Interviewer: The target is a globin-sensor domain-containing protein from Xanthobacteraceae.

Target sequence: MATPPDAETVSAPAAPLDFERLVAAVLPLDHYHRELEPLLPDLVRIVQLNDQLNGAFRRIADRAGFAEGGEVERKHLGDDAEAVHTFFEYVYFASPAFLSTVGEWPLGGVRG

Starting binder: MLEFLISFLKSMKEVAEEKGKDLKKVYKMLESYLKEKKKNSPDEDEKEEIDINLKILRVIFFSP

Here is the predicted structure of the unmutated complex.
């Protein structure tokens, strides 16, 4: 029998962070949230792909106790507030181009 | 913040490419936003920062 890694299992959170739920919880804190809601999958993909955003959202989740059911509030943005706002802002001002993806209902898939 | 912006714009471009989005349109939207922000800025240091951001935007979106 191999030496069990019980200490690692017990001392480390096992579940991956649900970035879809986390990004959706952070987004309403930014005033661009309404225009960005249709782009949530794109926002999540960028956060998962980008190490700095990944780290920022993980820190926000930790401050909020998000894995334990805590709610994300503006105070939990902390030192990551500028990066998160920049991220949402840039995606917001590019959003007409992001919404023009072929096959995207209702904005792109039915228009001629 | 420059390191973040470079990293973020690369990621944004990559996602746009994955989803088949019009990269020229994405670039033009961001360029337009930054130019308007520069025009409206009363702060010369901010204007210089925006000029740097415009250069970064161009490099990232027109690089392979």

All structures and binding outcomes here are computed from models of the complex, not measured.

What do E3M and K19R together do to binding?

Designer: They are predicted to strengthen it, so this mutant becomes the working design. Arginine keeps the lysine's salt bridge to target D42, while position 3 only grazes target Q52 before and after. The contacts don't explain the gain or show which change earns it.

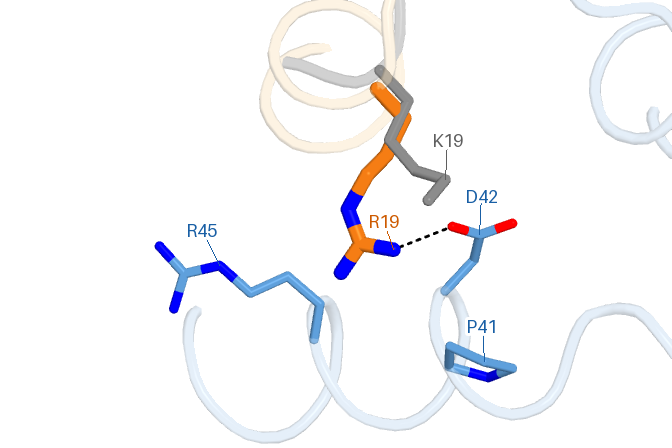
K19R is shown near target P41, D42 and R45, with the old side chain gray, the new one orange and target residues blue. Only one of the repeated predictions is pictured each time, with dashes for its possible hydrogen bonds; only those that persist from model to model count as bonds in the text.

Interviewer: Predict the outcome of L5F, S11I and Y33V on complex formation.

Designer: It is predicted to be strongly disfavoured, with no reliable placement of the binder. L5 lay against target Y90, while S11 and Y33 hydrogen-bonded to target N50 and E89. Isoleucine and valine side chains cannot make those bonds, though any of the changes could be responsible.

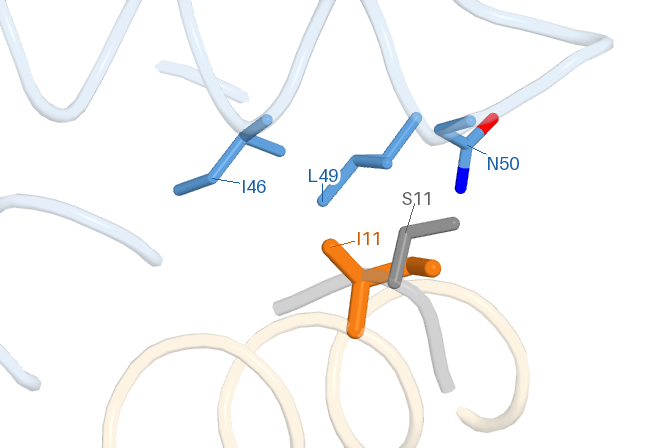
S11I is shown with target I46, L49 and N50.

Interviewer: L30A would impair recognition of the target. True?

Designer: True, and badly, in the prediction. From the binder's second helix, L30 rests on target Y90 and A94. Alanine reaches neither. Binder M12 and L34 pick up contacts there, but apparently cannot replace the leucine's hydrophobic bulk.

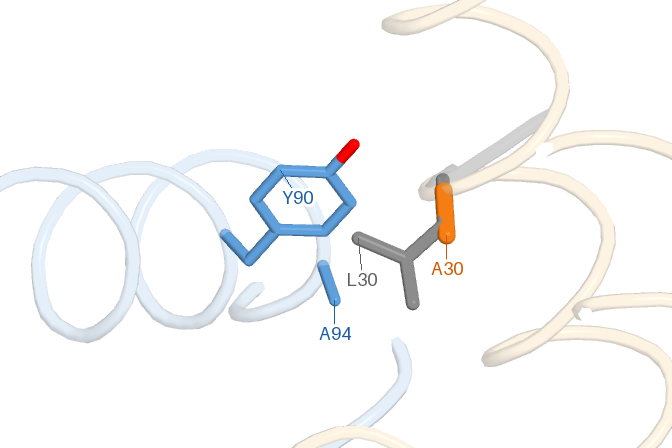
L30A is shown with target Y90 and A94.

Interviewer: After E14K, how well does this binder bind?

Designer: About as well as before, by prediction, so the working design keeps E14. Both side chains lean on target L49, probably through their carbon stems, which would explain why reversing the charge matters little.

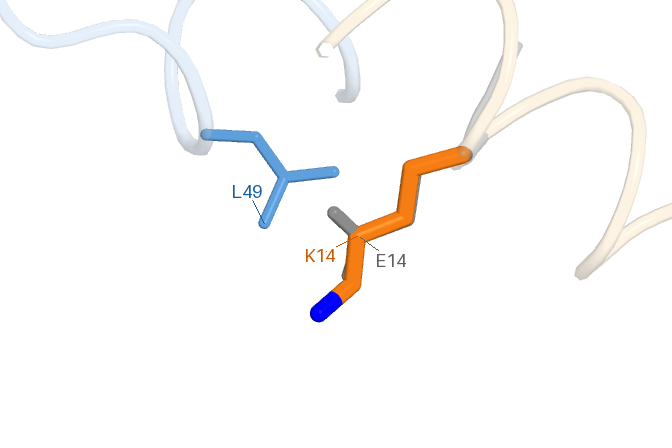
E14K is shown with target L49.

Interviewer: Would a mutant with M1R, M3T and F4V be preferred over the working design?

Designer: No, it is predicted to bind less well. F4 spans target Q52, L53, A83 and T86, whereas valine only brushes Q52. Position 1 loosens from target E82, and binder F8 slips off target I46, Y90 and V91. Losing the ring at position 4 is a plausible cause, though not an isolated one.

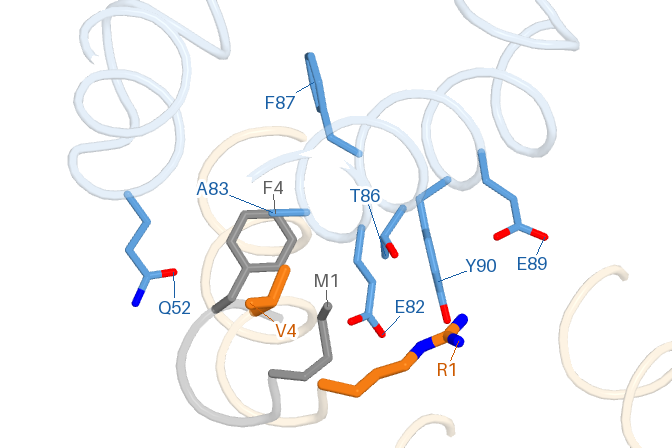
F4V and M1R are shown with target residues including Q52, E82, A83 and T86.

Interviewer: What is the expected affinity change with L9F, E14Q and L30R?

Designer: A large predicted decrease, and the model finds no convincing complex. Both leucines touched target Y90, and E14 touched target L49. I suspect the charged arginine suits the hydrophobic site at position 30 poorly, but the larger ring at 9 could also interfere.

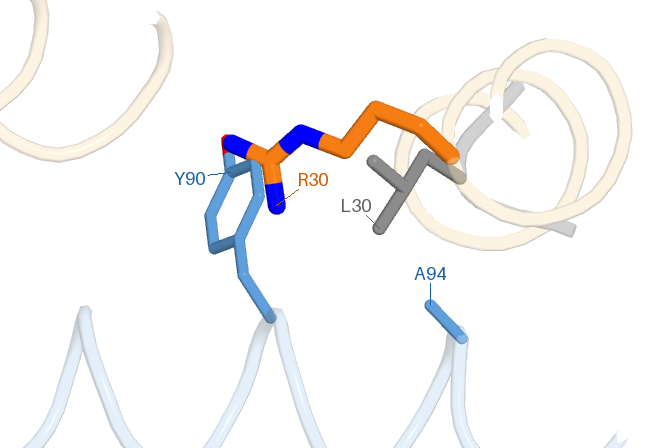
L30R is shown with target Y90 and A94, the mutant laid onto the earlier design's pose.

Interviewer: What do S7G, E14I and V26I do to binding?

Designer: They weaken it in the model. Glycine keeps the backbone hydrogen bond to target N50 but loses the serine's side-chain bond, and may make the first helix floppier. Binder S11 also stops nestling against N50. The isoleucines keep the old contacts, 14 with target L49 and 26 with target A97 and F98.

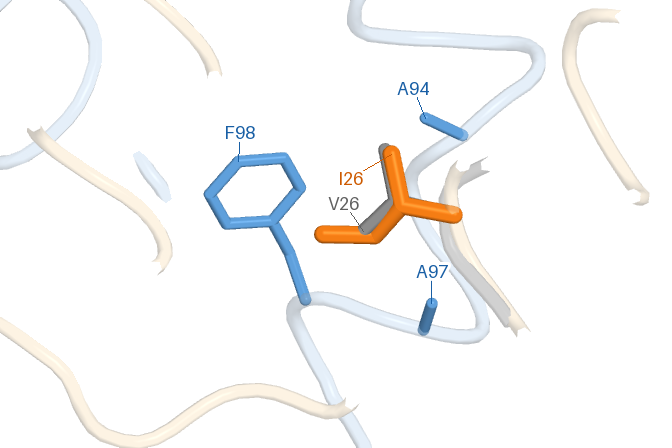
V26I is shown with target A94, A97 and F98.

Interviewer: How would K25E, V26I and L30F affect complex formation?

Designer: It is predicted to be much less favourable. All three positions keep their target partners, including Y90 and A94 for F30. Yet binder M1, L9 and S11 lose packing against target E82, Y90 and N50, respectively. Perhaps the bulkier ring nudges the first helix aside.

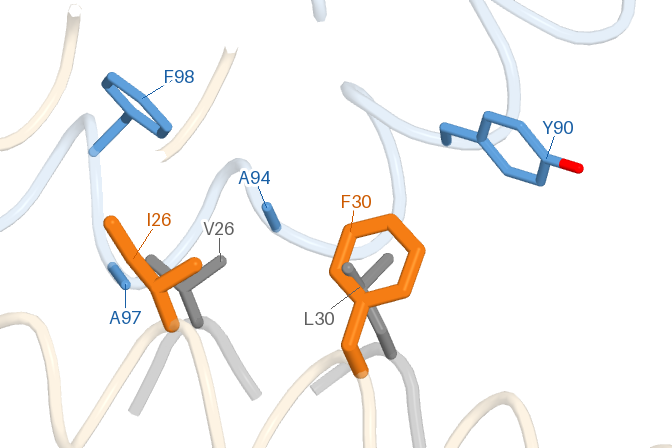
V26I and L30F are shown with target Y90, A94, A97 and F98.

Interviewer: F8Y with A16S would impair recognition. True?

Designer: True, the predicted loss is large. F8 sits among the target's hydrophobic I46, F87, Y90 and V91. Tyrosine keeps F87 but shifts toward L53 and T86, hydrogen-bonding to the backbone of A83. Satisfying that hydroxyl may cost a good fit, although S16 also largely gives up the alanine's contact with target F98.

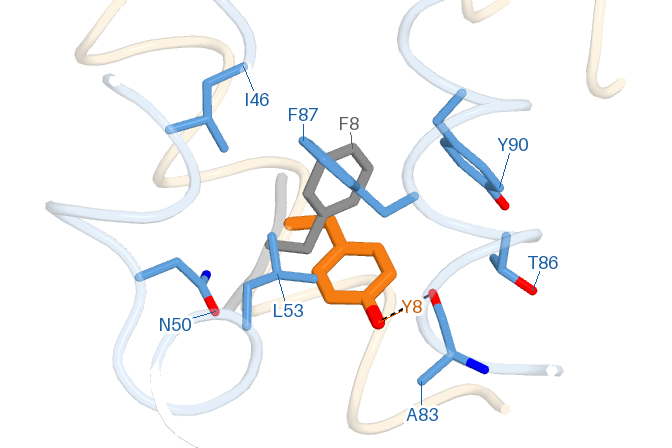
F8Y is shown with target residues including I46, A83, F87 and Y90.

Interviewer: After E18Q, L30M and N53W, how well does it bind?

Designer: Far less well, the model predicts, and it cannot settle on a bound arrangement. Glutamine lacks the charge for E18's salt bridge to target R45. Methionine replaces the leucine on target Y90 and A94, and tryptophan adds bulk where N53 only skimmed Y90. Their effects can't be separated.

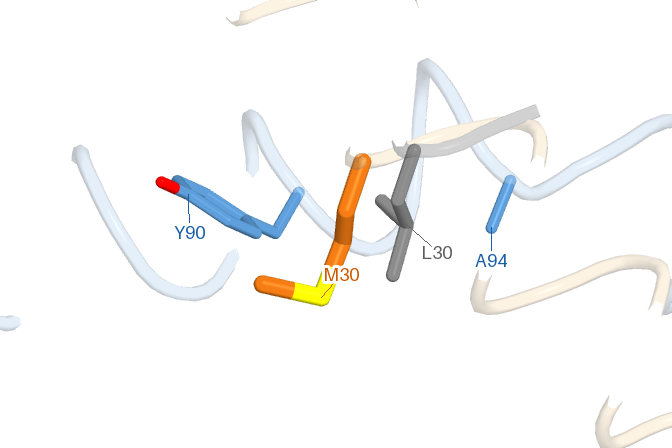
L30M is shown with target Y90 and A94, the mutant laid onto the earlier design's pose.

Interviewer: Would F4G with K25E be preferred over the working design?

Designer: No, the working design is predicted to bind better. Glycine abandons target L53, A83 and T86, much as valine did, and E25 hardly reaches target A97. A new hydrogen bond from binder K21 to the backbone of target S100 apparently doesn't compensate.

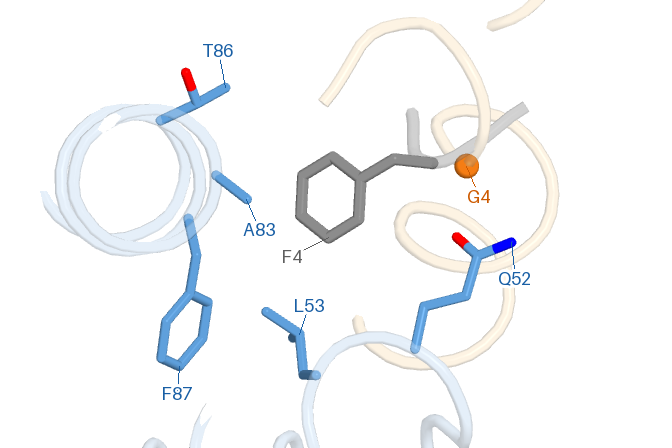
F4G is shown with target Q52, L53, A83, T86 and F87.

Interviewer: What affinity change is expected for L5Q?

Designer: A steep predicted decrease. Leucine covers target Y90, while the polar glutamine lies against target T86 instead. Binder F4 loses T86, and binder F8 loses target I46 and V91. L5 therefore seems to help seat its neighbours too.

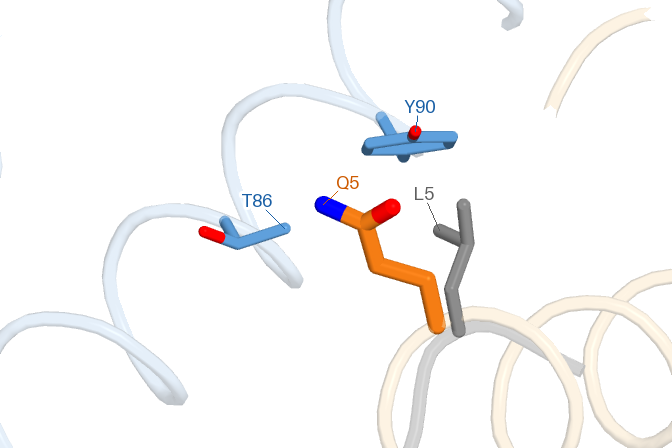
L5Q is shown with target T86 and Y90.

Interviewer: What does V26I alone do to binding?

Designer: Nothing notable is predicted, so V26 stays. Either branched side chain fits against target A97 and F98. That suggests the earlier mutants containing V26I suffered mainly from their other changes.

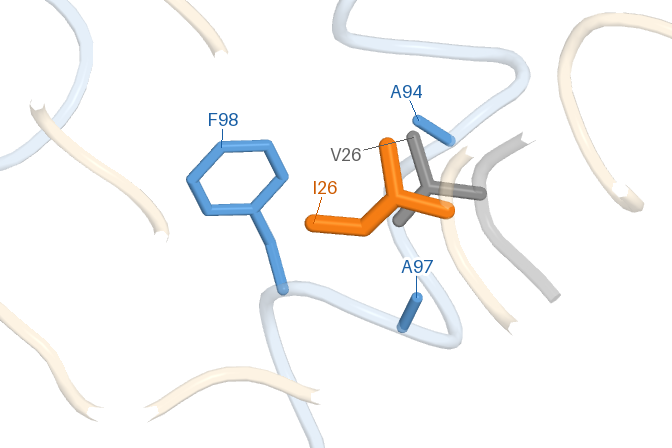
V26I is shown with target A94, A97 and F98.

Interviewer: Predict the effect of E14A on complex formation.

Designer: It is predicted to be essentially unaffected, and the change is not kept. Alanine scarcely reaches target L49, so that contact appears dispensable, consistent with lysine being tolerated here.

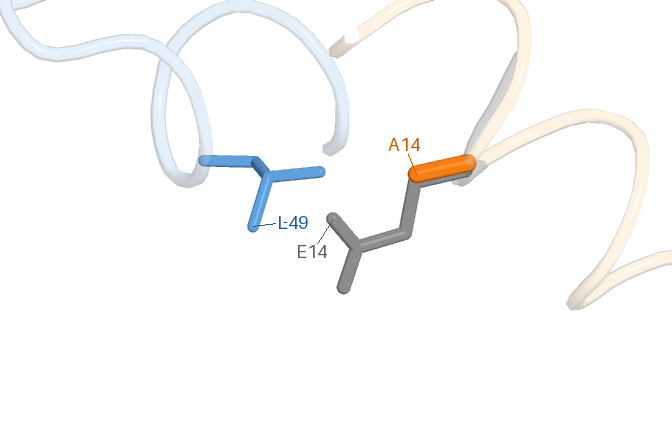
E14A is shown with target L49.

Interviewer: D22M, V26Y and Y33W would impair recognition. True?

Designer: True, severely so in the prediction, which yields no trustworthy pose. D22, in a loop, had no stable target contact. Tyrosine may crowd target A97 and F98, while tryptophan lacks the hydroxyl Y33 offers target E89 and may fit poorly against Y90 and F93. Both explanations are tentative.

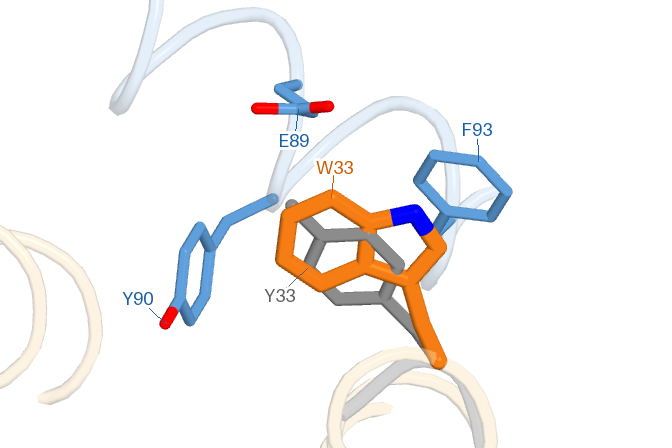
Y33W is shown with target E89, Y90 and F93, the mutant laid onto the earlier design's pose.

Interviewer: After S11E, how well does it bind?

Designer: Much less well, according to the model. Serine hydrogen-bonds to target N50. Glutamate presses against N50 and L49 without that bond, and binder E14 loses L49. The site seems to suit a small hydroxyl side chain, which also fits the earlier loss with isoleucine.

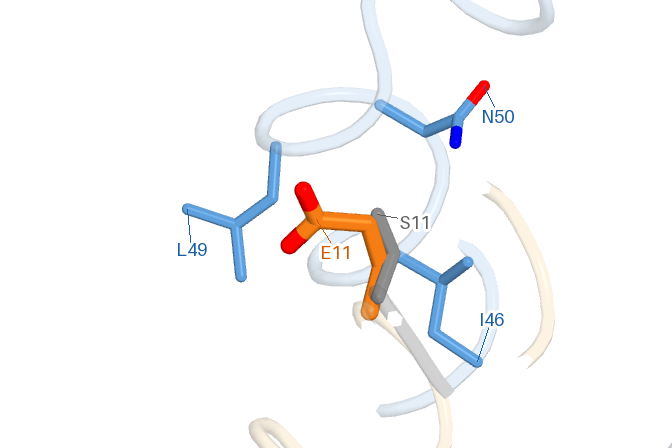
S11E is shown with target I46, L49 and N50.

Interviewer: Would F8L be preferred over the working design?

Designer: Yes, it is predicted to bind better and becomes the working design. Leucine keeps target F87 and Y90, gains T86, and gives up I46 and V91. The contacts alone don't explain the gain. A smaller, purely hydrophobic side chain may sit more comfortably here than either aromatic ring.

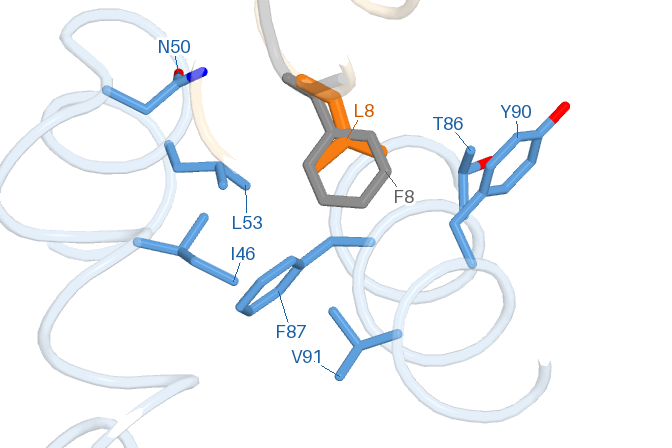
F8L is shown with target residues including I46, T86, F87, Y90 and V91.

Interviewer: What is the expected affinity change with K21Y, S32Y and P42K?

Designer: None to speak of is predicted, so none of them is kept. In the binder's loop, Y21 trades a hydrogen bond to the backbone of target F98 for one to target D42, and lies against D42, F98, T101 and V102. Binder A16 loses F98, so gains and losses may cancel. Binder positions 32 and 42 make no lasting target contact either way.

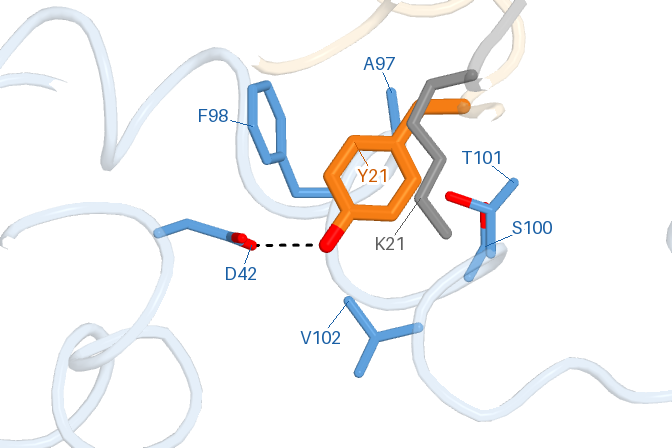
K21Y is shown with target residues including D42, F98, T101 and V102.

Interviewer: What do M1E, S7H and K25Y do to binding?

Designer: They are predicted to strengthen it, and all are carried forward. H7 keeps the backbone hydrogen bond to target N50, while its side chain bonds to target Q52 instead. Y25 extends the lysine's contact with target A97 onto P96, whose ring is a natural partner for an aromatic. E1 lets go of target E82. No single change can claim the gain.

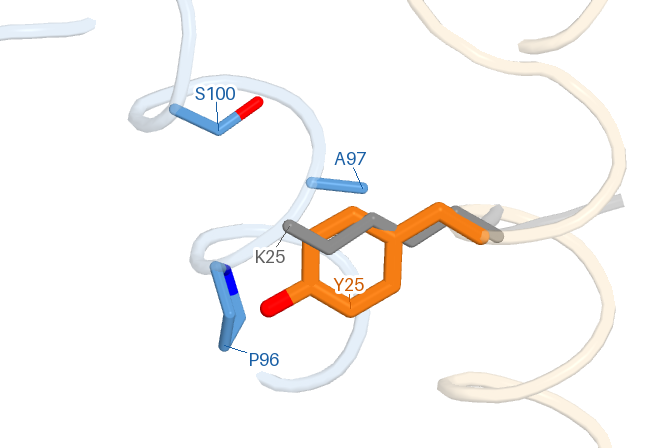
K25Y is shown with target P96, A97 and S100.

Interviewer: Which design is best overall?

Designer: That one, combining M1E, E3M, S7H, F8L, K19R and K25Y. It is predicted to bind far better than the starting binder, with a confidently modelled interface.

Final sequence: ELMFLIHLLKSMKEVAEERGKDLKYVYKMLESYLKEKKKNSPDEDEKEEIDINLKILRVIFFSP

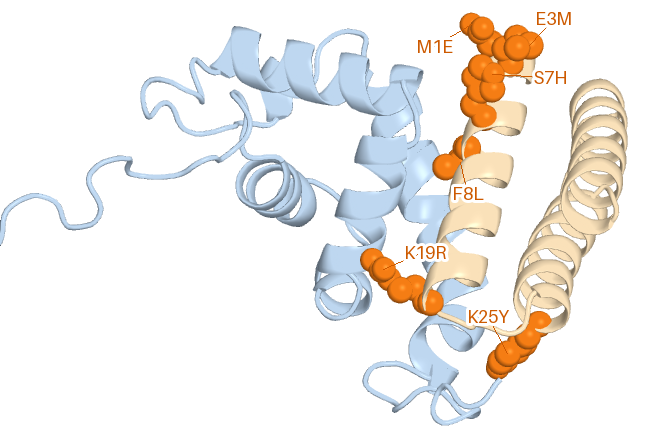
The whole final complex is shown with the target pale blue, the binder pale orange and side chains that differ from the start as orange spheres.

Interviewer: What does this target want from a binder?

Designer: The predictions favour hydrophobic side chains from two helices gathered around target Y90: leucines at binder positions 5, 8, 9 and 30, alongside M12 and Y33. Single changes give the clearest evidence for 5, 8 and 30. They also favour keeping the large F4 against target L53, A83 and T86, and valine or isoleucine at 26 against target A97 and F98.

Around that core, the best model has binder S11 beside target N50, hydrogen bonds from binder H7 and Y33 to target Q52 and E89, and binder Y25 on target P96. Binder E18 and R19 pair with the oppositely charged target R45 and D42. Binder position 14 is forgiving.

The predictions argue against a polar replacement at binder position 5, a long acidic side chain at 11, and shrinking 30. Less certainly, because other changes came along, they discourage small residues at 4, tyrosine at 8 or 26, replacing Y33, and any other substitute tried for L30.